# Nanobody binder to a Comamonadaceae response regulator

The binder covers one face of the target, a response regulator from Comamonadaceae, a kind of protein that relays signals in bacteria. The middle of this face is oily: the target's F15, L16, V17 and L20 lie along one helix, with I107 on another. Around them sit polar and charged spots: S14, T19, E23, the loop residue Y85, and the stretch P104, F105 and R106. The binder is a nanobody (VHH) that reaches this surface with its three CDR loops and some framework residues.

All structures and outcomes here are computed, not measured: each variant is judged from a predicted model of the complex and how well its interface scores. Each variant is built on the running best, and its replacements are kept only if binding is predicted to improve. Numbering is sequential along each chain.

Target sequence: SGERPYRILVVEDSFLVVTLLEEIFEGLGWLFVGPATRVVDALDLARTGDFDAALLDVNLNGEMSWEVARVLAERGVPFVFSTGYNMKTVLPADLSGTAVISKPFRISDVADKIRETIAIRRAGK

Starting binder: EVQLVESGGGLVQPGGSLRLSCTTSTSIFRIFAMGWYRQAPGKQRELVASILNTGRTKYADSMKGRFTISRDNARNTVFLEMNNLTTEDTAVYYCNALFIGEGGEVAEYWGQGTQVTVSS

Structure prediction before any mutation:
Amino acid sequence: SGERPYRILVVEDSFLVVTLLEEIFEGLGWLFVGPATRVVDALDLARTGDFDAALLDVNLNGEMSWEVARVLAERGVPFVFSTGYNMKTVLPADLSGTAVISKPFRISDVADKIRETIAIRRAGK
Amino acid sequence: EVQLVESGGGLVQPGGSLRLSCTTSTSIFRIFAMGWYRQAPGKQRELVASILNTGRTKYADSMKGRFTISRDNARNTVFLEMNNLTTEDTAVYYCNALFIGEGGEVAEYWGQGTQVTVSS
Repeated sequence: SGERPYRILVVEDSFLVVTLLEEIFEGLGWLFVGPATRVVDALDLARTGDFDAALLDVNLNGEMSWEVARVLAERGVPFVFSTGYNMKTVLPADLSGTAVISKPFRISDVADKIRETIAIRRAGK
Repeated sequence: EVQLVESGGGLVQPGGSLRLSCTTSTSIFRIFAMGWYRQAPGKQRELVASILNTGRTKYADSMKGRFTISRDNARNTVFLEMNNLTTEDTAVYYCNALFIGEGGEVAEYWGQGTQVTVSS
């Protein structure tokens, strides 16, 4: 095909989840950017990094990733939120249309949701 | 559902050693990865060490050389051996596990934590 490997920014504070995602991306031929485990580090990457999409954990050990999402939105970079077991997390109004993967998650849903979000962004530009 | 029970914490003098244990309610062959985190008062939780179902290990840079993670598959137990302890190692230590079920469902579980206090 004519497509390059996706480069995916991962913002996630769980080392075990990061390790699993690294293996998933390797199997897909995708490039893993990060991880960023703190909002301050994620903001640095979101402002200047080279990636096709991002997977953002909503709650990074008590810090919310809203501002990371807003930086990505401003840059036109698609992203998907990942939420914890607490399904009561309410997205801010300006982010309410964002794709979400709830934990516990299915491995296949992660890849599919990321692809879907990239495709929607590219179709609507 | 996976249950994790930590043990082996306690009070130790600087320079001492402790061995923490985390016993699972299910076979650790069915668990993708297990790890240890710690949290000192007023600080964020930080990775200490992890071990994959393949046996591959990883350590936070600050722990390398002093701490060893290992497992006993027959007893469904993961260990953290901690040597040359200092007061800066005082924290609650948490075991966690990442389980992958049939159909690829991914779930993360945490223990209740065990207190380690390093004090003269």

1. Against the running best, here the starting binder, N96W+A97L+I100Y+G104V is predicted to leave a far poorer binder. All four positions are in CDR3. In the starting binder, N96 packs against the target's L16, A97 just grazes it, I100 covers L20 and I107, and G104 pairs backbone to backbone with I107. The variant has no reliable modelled pose, so its new contacts can't be read. Every replacement adds bulk, which may be more than this close-fitting loop can take.

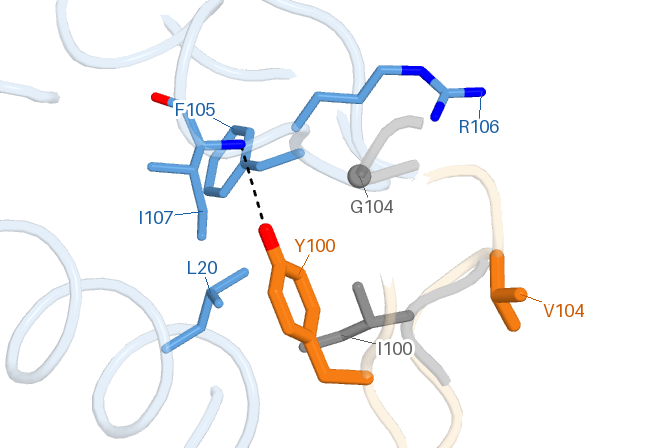
The binder's I100Y and G104V beside the target's L20, F105, R106 and I107, with the old side chains in gray, the new in orange and the target in blue. In every panel, a dashed line is a polar contact in that particular model; a bond that most other predictions lack is treated as absent in the text.

2. Under F32Y+A107Y, the predicted affinity of this binder moves upward. F32, in CDR1, packs against the target's T19, L20 and E23. Y32 still covers L20 and E23 and adds a hydrogen bond to E23. In CDR3, A107 only grazes the target's Y85 and P104, while Y107 packs firmly on P104. A likely reason is that tyrosine keeps the ring and adds a polar group that suits the acidic E23. The two replacements are not separated, and both are kept.

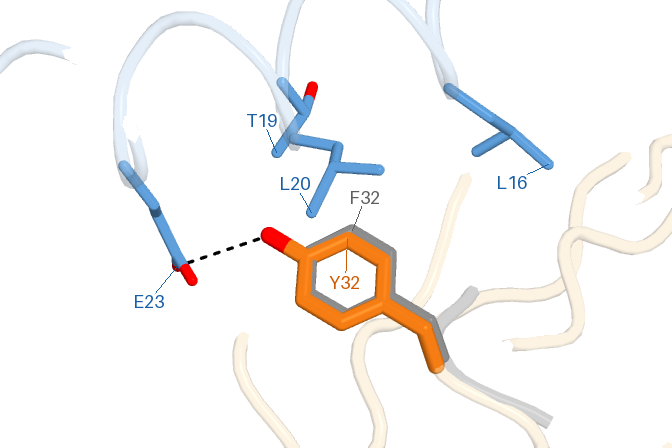
F32Y in the binder, with the target's L16, T19, L20 and E23.

3. The binder with S50R+N96D is predicted to outbind the running best. S50, in CDR2, packs on the target's F15; R50 reaches L16 as well. In CDR3, D96 keeps the packing on L16 that N96 had. The longer arginine probably covers more of the helix, but the pair is tested together, so D96 may share the credit. Both carry forward.

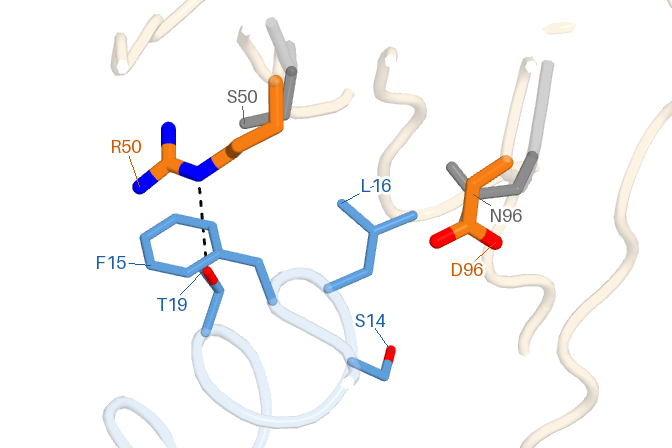
S50R and N96D in the binder, near the target's S14, F15, L16 and T19.

4. Here's the takeaway for R50T+V106W: binding is predicted to deteriorate. T50 keeps the contact with the target's L16 but loses F15. V106, in CDR3, packs on L20, F105 and I107, and its backbone bonds to F105 and Y85. W106 adds packing on the target's I24 and V110 but loses the bond to Y85. Nearby, the binder's I100 no longer packs on I107, and G104 loses its backbone bond there. The large ring may gain its own contacts at its neighbors' expense.

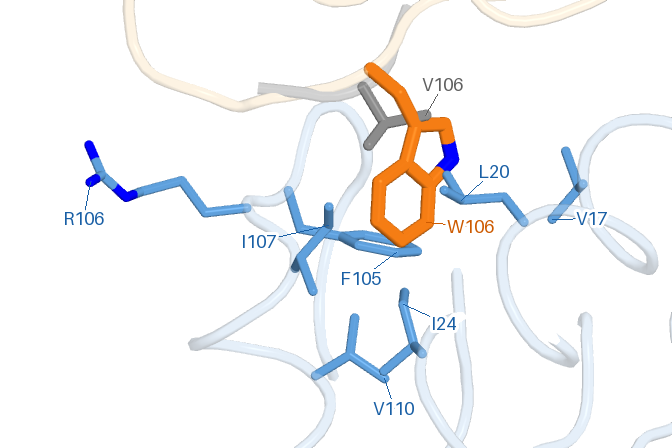
V106W in the binder, with the target's V17, L20, I24, F105, R106, I107 and V110.

5. Against the running best, N53D+R56S likely ties on binding. Both positions are in CDR2. N53 has no steady contact with the target, and neither does D53. R56 only brushes the target's E23, and S56 doesn't touch it. With so little contact at stake, a tie is no surprise. The running best stays as it is.

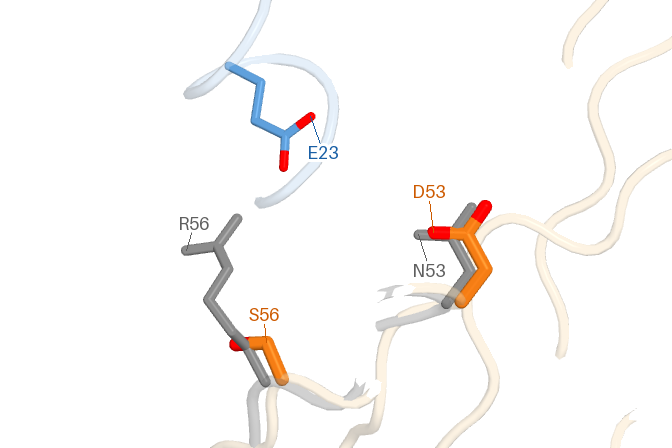
R56S and N53D in the binder, near the target's E23.

6. Against the running best, R50S+I100A+E105D+E108F is predicted to leave a far poorer binder. Before the change, R50 covers the target's F15 and L16, I100 packs on L20 and I107, E105 forms a salt bridge with R106, and E108 hydrogen-bonds to S14 while its backbone bonds to Y85. The variant has no trustworthy modelled pose. One plausible factor is that alanine offers much less oily surface than isoleucine, but four replacements at once leave the cause open.

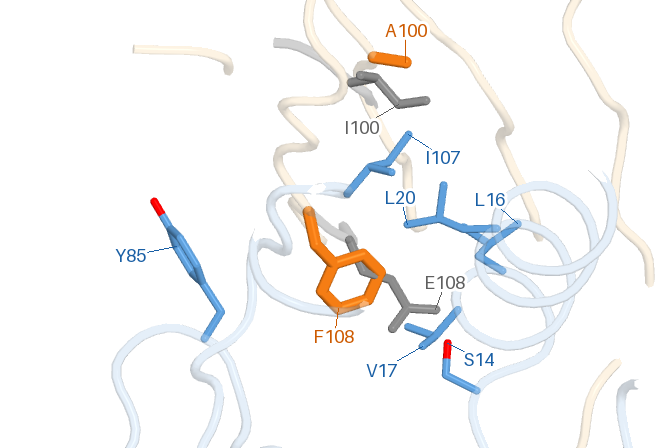
E108F and I100A in the binder, with the target's S14, L16, V17, L20, Y85 and I107.

7. Under M34F+R50S+E105D+V106D, the predicted affinity of this binder moves sharply downward, and the modelled pose shifts. M34, in CDR1, grazes the target's L16, as does F34. S50 keeps F15 but not L16. D105 loses the salt bridge with R106, and D106 gives up all of V106's packing and backbone bonds, brushing only N86. The binder's K58 gains a salt bridge with the target's E22, which doesn't make up for this. A charged side chain is probably a poor swap for valine against oily L20, F105 and I107.

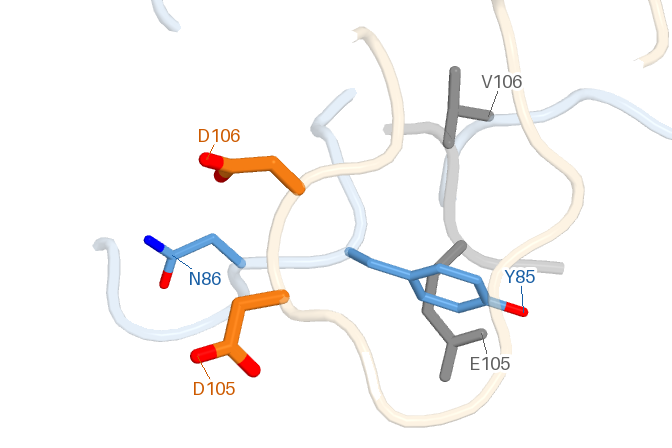
V106D and E105D, with the old binder laid onto the new pose, near the target's Y85 and N86.

8. The binder with L52I+G103R+G104V+V106I is predicted to underperform the running best. In CDR2, L52 packs on the target's T19, which I52 only grazes. In CDR3, R103 loses a backbone hydrogen bond to R106, and V104 trades its backbone bond with I107 for side-chain packing. I106 keeps V106's packing but not its bond to Y85. The lost backbone bonds may matter, though no single replacement can be blamed.

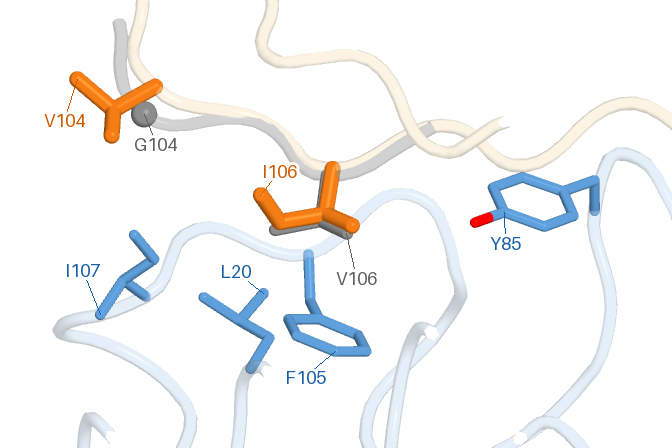
V106I and G104V in the binder, with the target's L20, Y85, F105 and I107.

9. Here's the takeaway for Y32F+A33L+R50S+Y107S: binding is predicted to deteriorate badly. F32 keeps only L20 of the target's T19, L20 and E23, and the hydrogen bond to E23 goes. L33, in CDR1, adds T19 to A33's packing on L16. S50 merely grazes L16, and S107 merely grazes P104. The small serines likely cover too little surface, but the four effects are not separated.

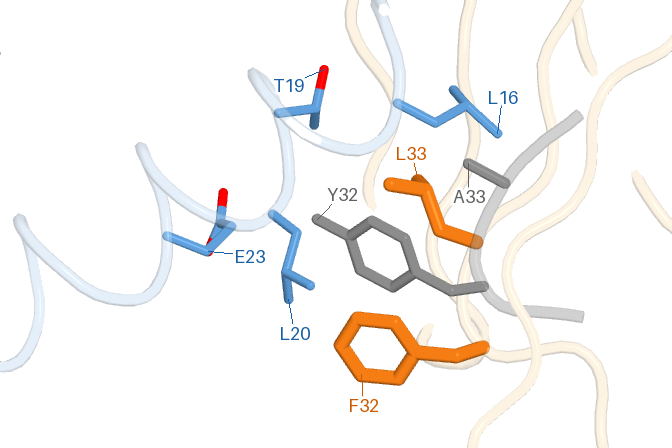
Y32F and A33L in the binder, beside the target's L16, T19, L20 and E23.

10. Against the running best, G35N+I100K+G104Q+E105P likely loses on binding, and by a wide margin. G35, in CDR1, barely meets the target's L16. The other three sit in CDR3, where I100 packs on L20 and I107, G104 pairs with the backbone of I107, and E105 bridges to R106. No dependable pose is modelled for the variant. K100 puts a charge where an oily side chain sat, and P105 removes the one facing R106; either could contribute.

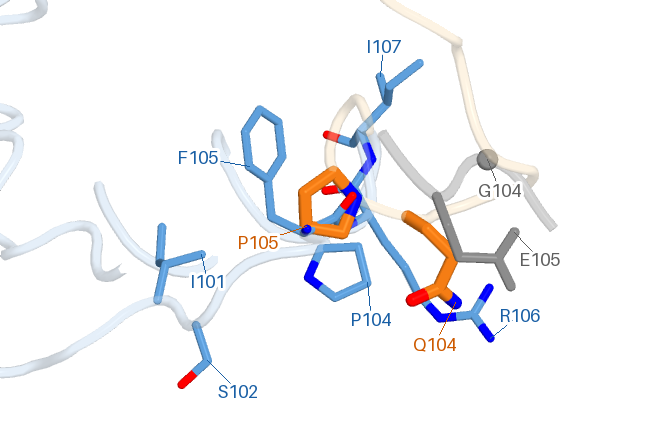
E105P and G104Q, with the variant laid onto the earlier design's pose, near the target's I101, S102, P104, F105, R106 and I107.

11. Against the running best, Y32N+D96N is predicted to leave a far poorer binder. Y32 packs on the target's T19, L20 and E23 and hydrogen-bonds to E23; N32 makes no steady contact at all. N96 still packs on L16, as D96 does. Losing the aromatic ring at 32 is the visible change, so it is the likelier cause, though D96N can't be cleared.

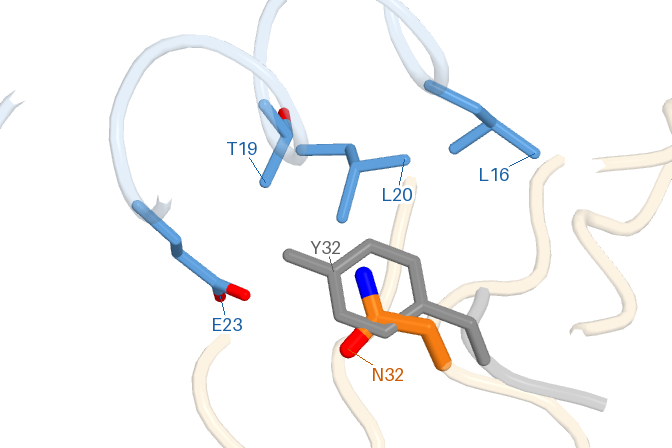
Y32N in the binder, with the target's L16, T19, L20 and E23.

12. Under N53D+E102R, the predicted affinity of this binder does not move. Neither N53 in CDR2 nor E102 in CDR3 has a steady contact with the target, before or after. Elsewhere, the binder's framework R45 gains a hydrogen bond to the target's N61, while V106 and E108 lose their backbone bonds to Y85. The contacts don't show why these changes add up to a tie.

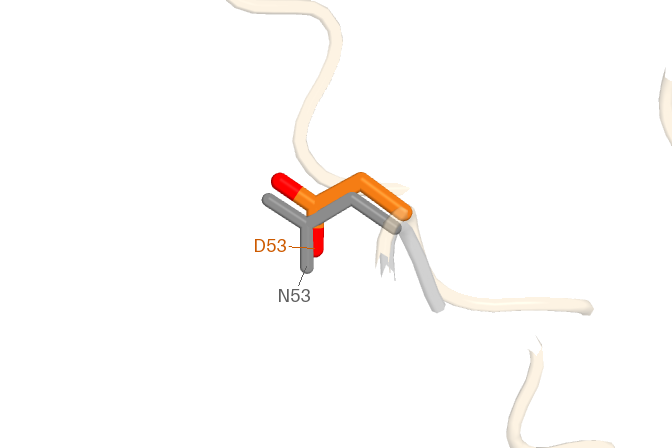
N53D in the binder, with no target residue close enough to be drawn.

13. The binder with R56S+F99L is predicted to match the running best. S56 gives up R56's faint touch on the target's E23. F99, in CDR3, has no steady contact with the target, and L99 has none either. Both positions seem to lie outside the working part of the interface.

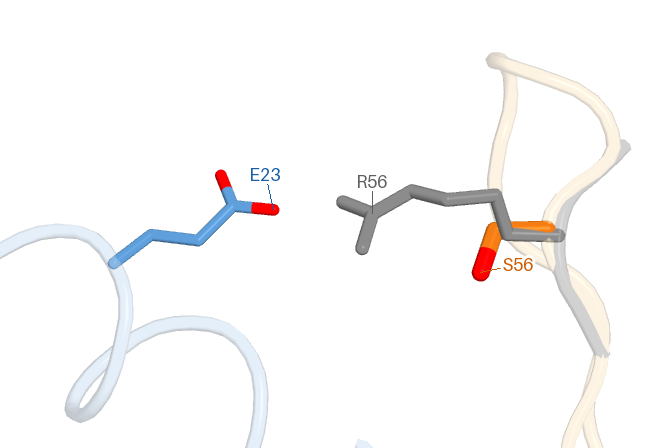
R56S in the binder, near the target's E23.

14. Here's the takeaway for F99L+E102R: binding is predicted to hold steady. Neither CDR3 position touches the target steadily in either version. Even reversing the charge at 102 makes no visible difference, probably because nothing on the target is near enough to feel it strongly.

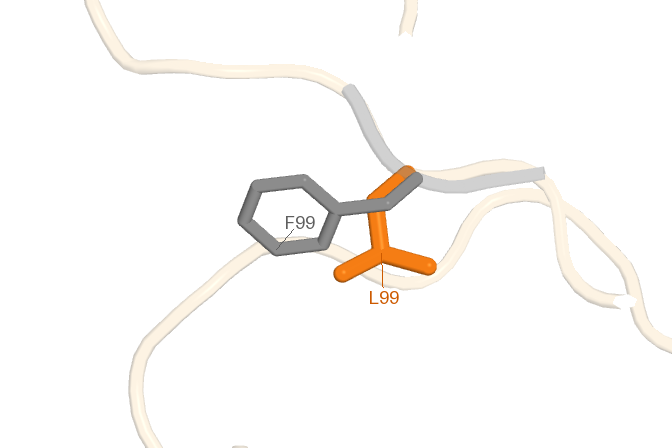
F99L in the binder, with no target residue within drawing distance.

15. Against the running best, M34W+L98M likely loses on binding. W34 grazes the target's L16 just as M34 does. In CDR3, M98 packs on L16, V17 and L20, the same three residues as L98. The listed contacts don't explain the loss.

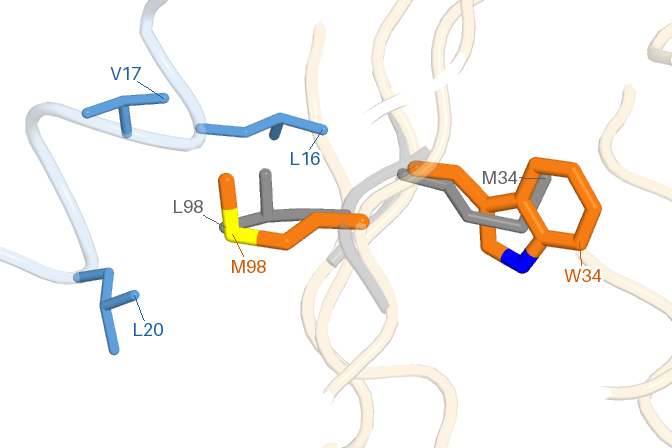
L98M and M34W in the binder, with the target's L16, V17 and L20.

16. Against the running best, L52T+N53D+R56S+E102R is predicted to leave a better binder. T52 only grazes the target's T19, where L52 packs, but the neighboring R50 now packs on T19. D53, S56 and R102 make no steady contact. Those three tie in the pairs tried earlier, which points toward L52T or the combination, but L52T is never tested alone. All four are kept.

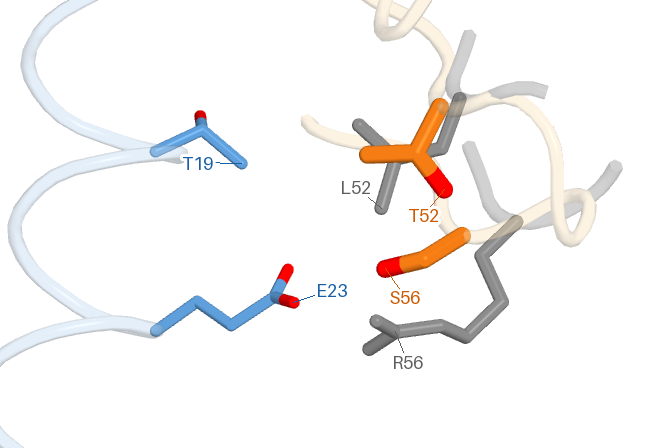
L52T and R56S in the binder, near the target's T19 and E23.

17. Under L98V+V106D, the predicted affinity of this binder moves sharply downward. L98 packs on the target's L16, V17 and L20, and V106 on L20, F105 and I107. The variant has no reliable modelled pose. V98 is smaller and D106 is charged, so both probably weaken the oily center of the interface.

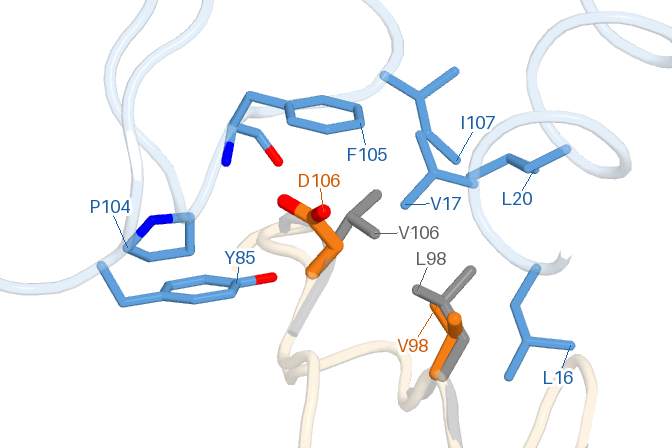
V106D and L98V, with the variant laid onto the earlier design's pose, near the target's L16, V17, L20, Y85, P104, F105 and I107.

18. The binder with Y32F+R50S+Y107S+E108F is predicted to underperform the running best. F32 keeps the packing on the target's T19, L20 and E23 but loses the hydrogen bond to E23. S50 packs on F15 but gives up R50's contacts with L16 and T19. S107 barely meets P104. F108 packs on L16 and V17 but loses E108's bonds to S14 and Y85. New contacts from K58 to T19 and E22 don't offset this, perhaps because several polar contacts go at once.

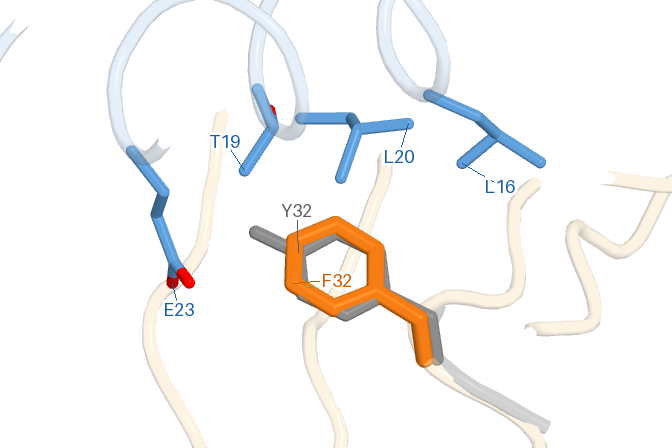
Y32F in the binder, with the target's L16, T19, L20 and E23.

The best design overall is therefore the variant from paragraph 16. It carries F32Y, S50R, L52T, N53D, R56S, N96D, E102R and A107Y, and is predicted to bind far better than the starting binder.

Final binder: EVQLVESGGGLVQPGGSLRLSCTTSTSIFRIYAMGWYRQAPGKQRELVARITDTGSTKYADSMKGRFTISRDNARNTVFLEMNNLTTEDTAVYYCDALFIGRGGEVYEYWGQGTQVTVSS

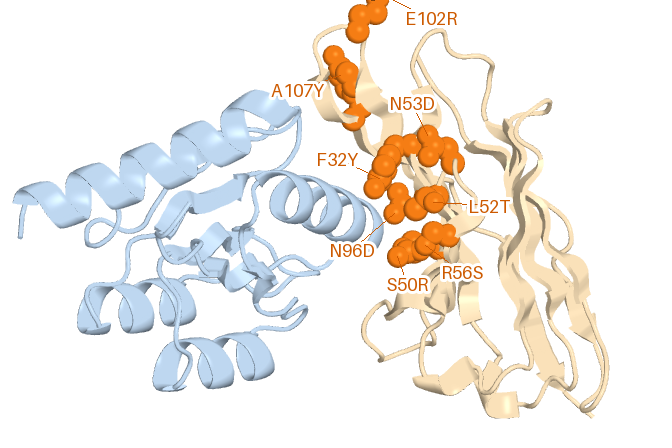
The whole final complex, with the target in pale blue, the binder in pale orange, and the side chains that differ from the start as orange spheres.

## What this target wants from a binder

The predictions favor an oily CDR3 core against the target's L16, V17, L20, F105 and I107. L98, I100 and V106 supply it, and every variant that changes one of them is predicted to bind worse, though always alongside other replacements. Charge at 100 or 106 looks especially risky, and extra bulk at 106 brings no predicted gain.

Around that core, position 32 favors an aromatic side chain, with tyrosine also bonding to E23. Position 50 favors a long arginine that lies along the helix; going back to serine, or to threonine, appears only in losing variants. Tyrosine at 107 covers P104. At 108, glutamate bonds to S14, and phenylalanine appears only in losing variants. Glycine at 104 and glutamate at 105 are best left alone, since each of their replacements also falls in a losing variant.

Positions 53, 56, 99 and 102 tolerate change, as expected where contact is slight or absent. Threonine at 52 is promising but unproven on its own.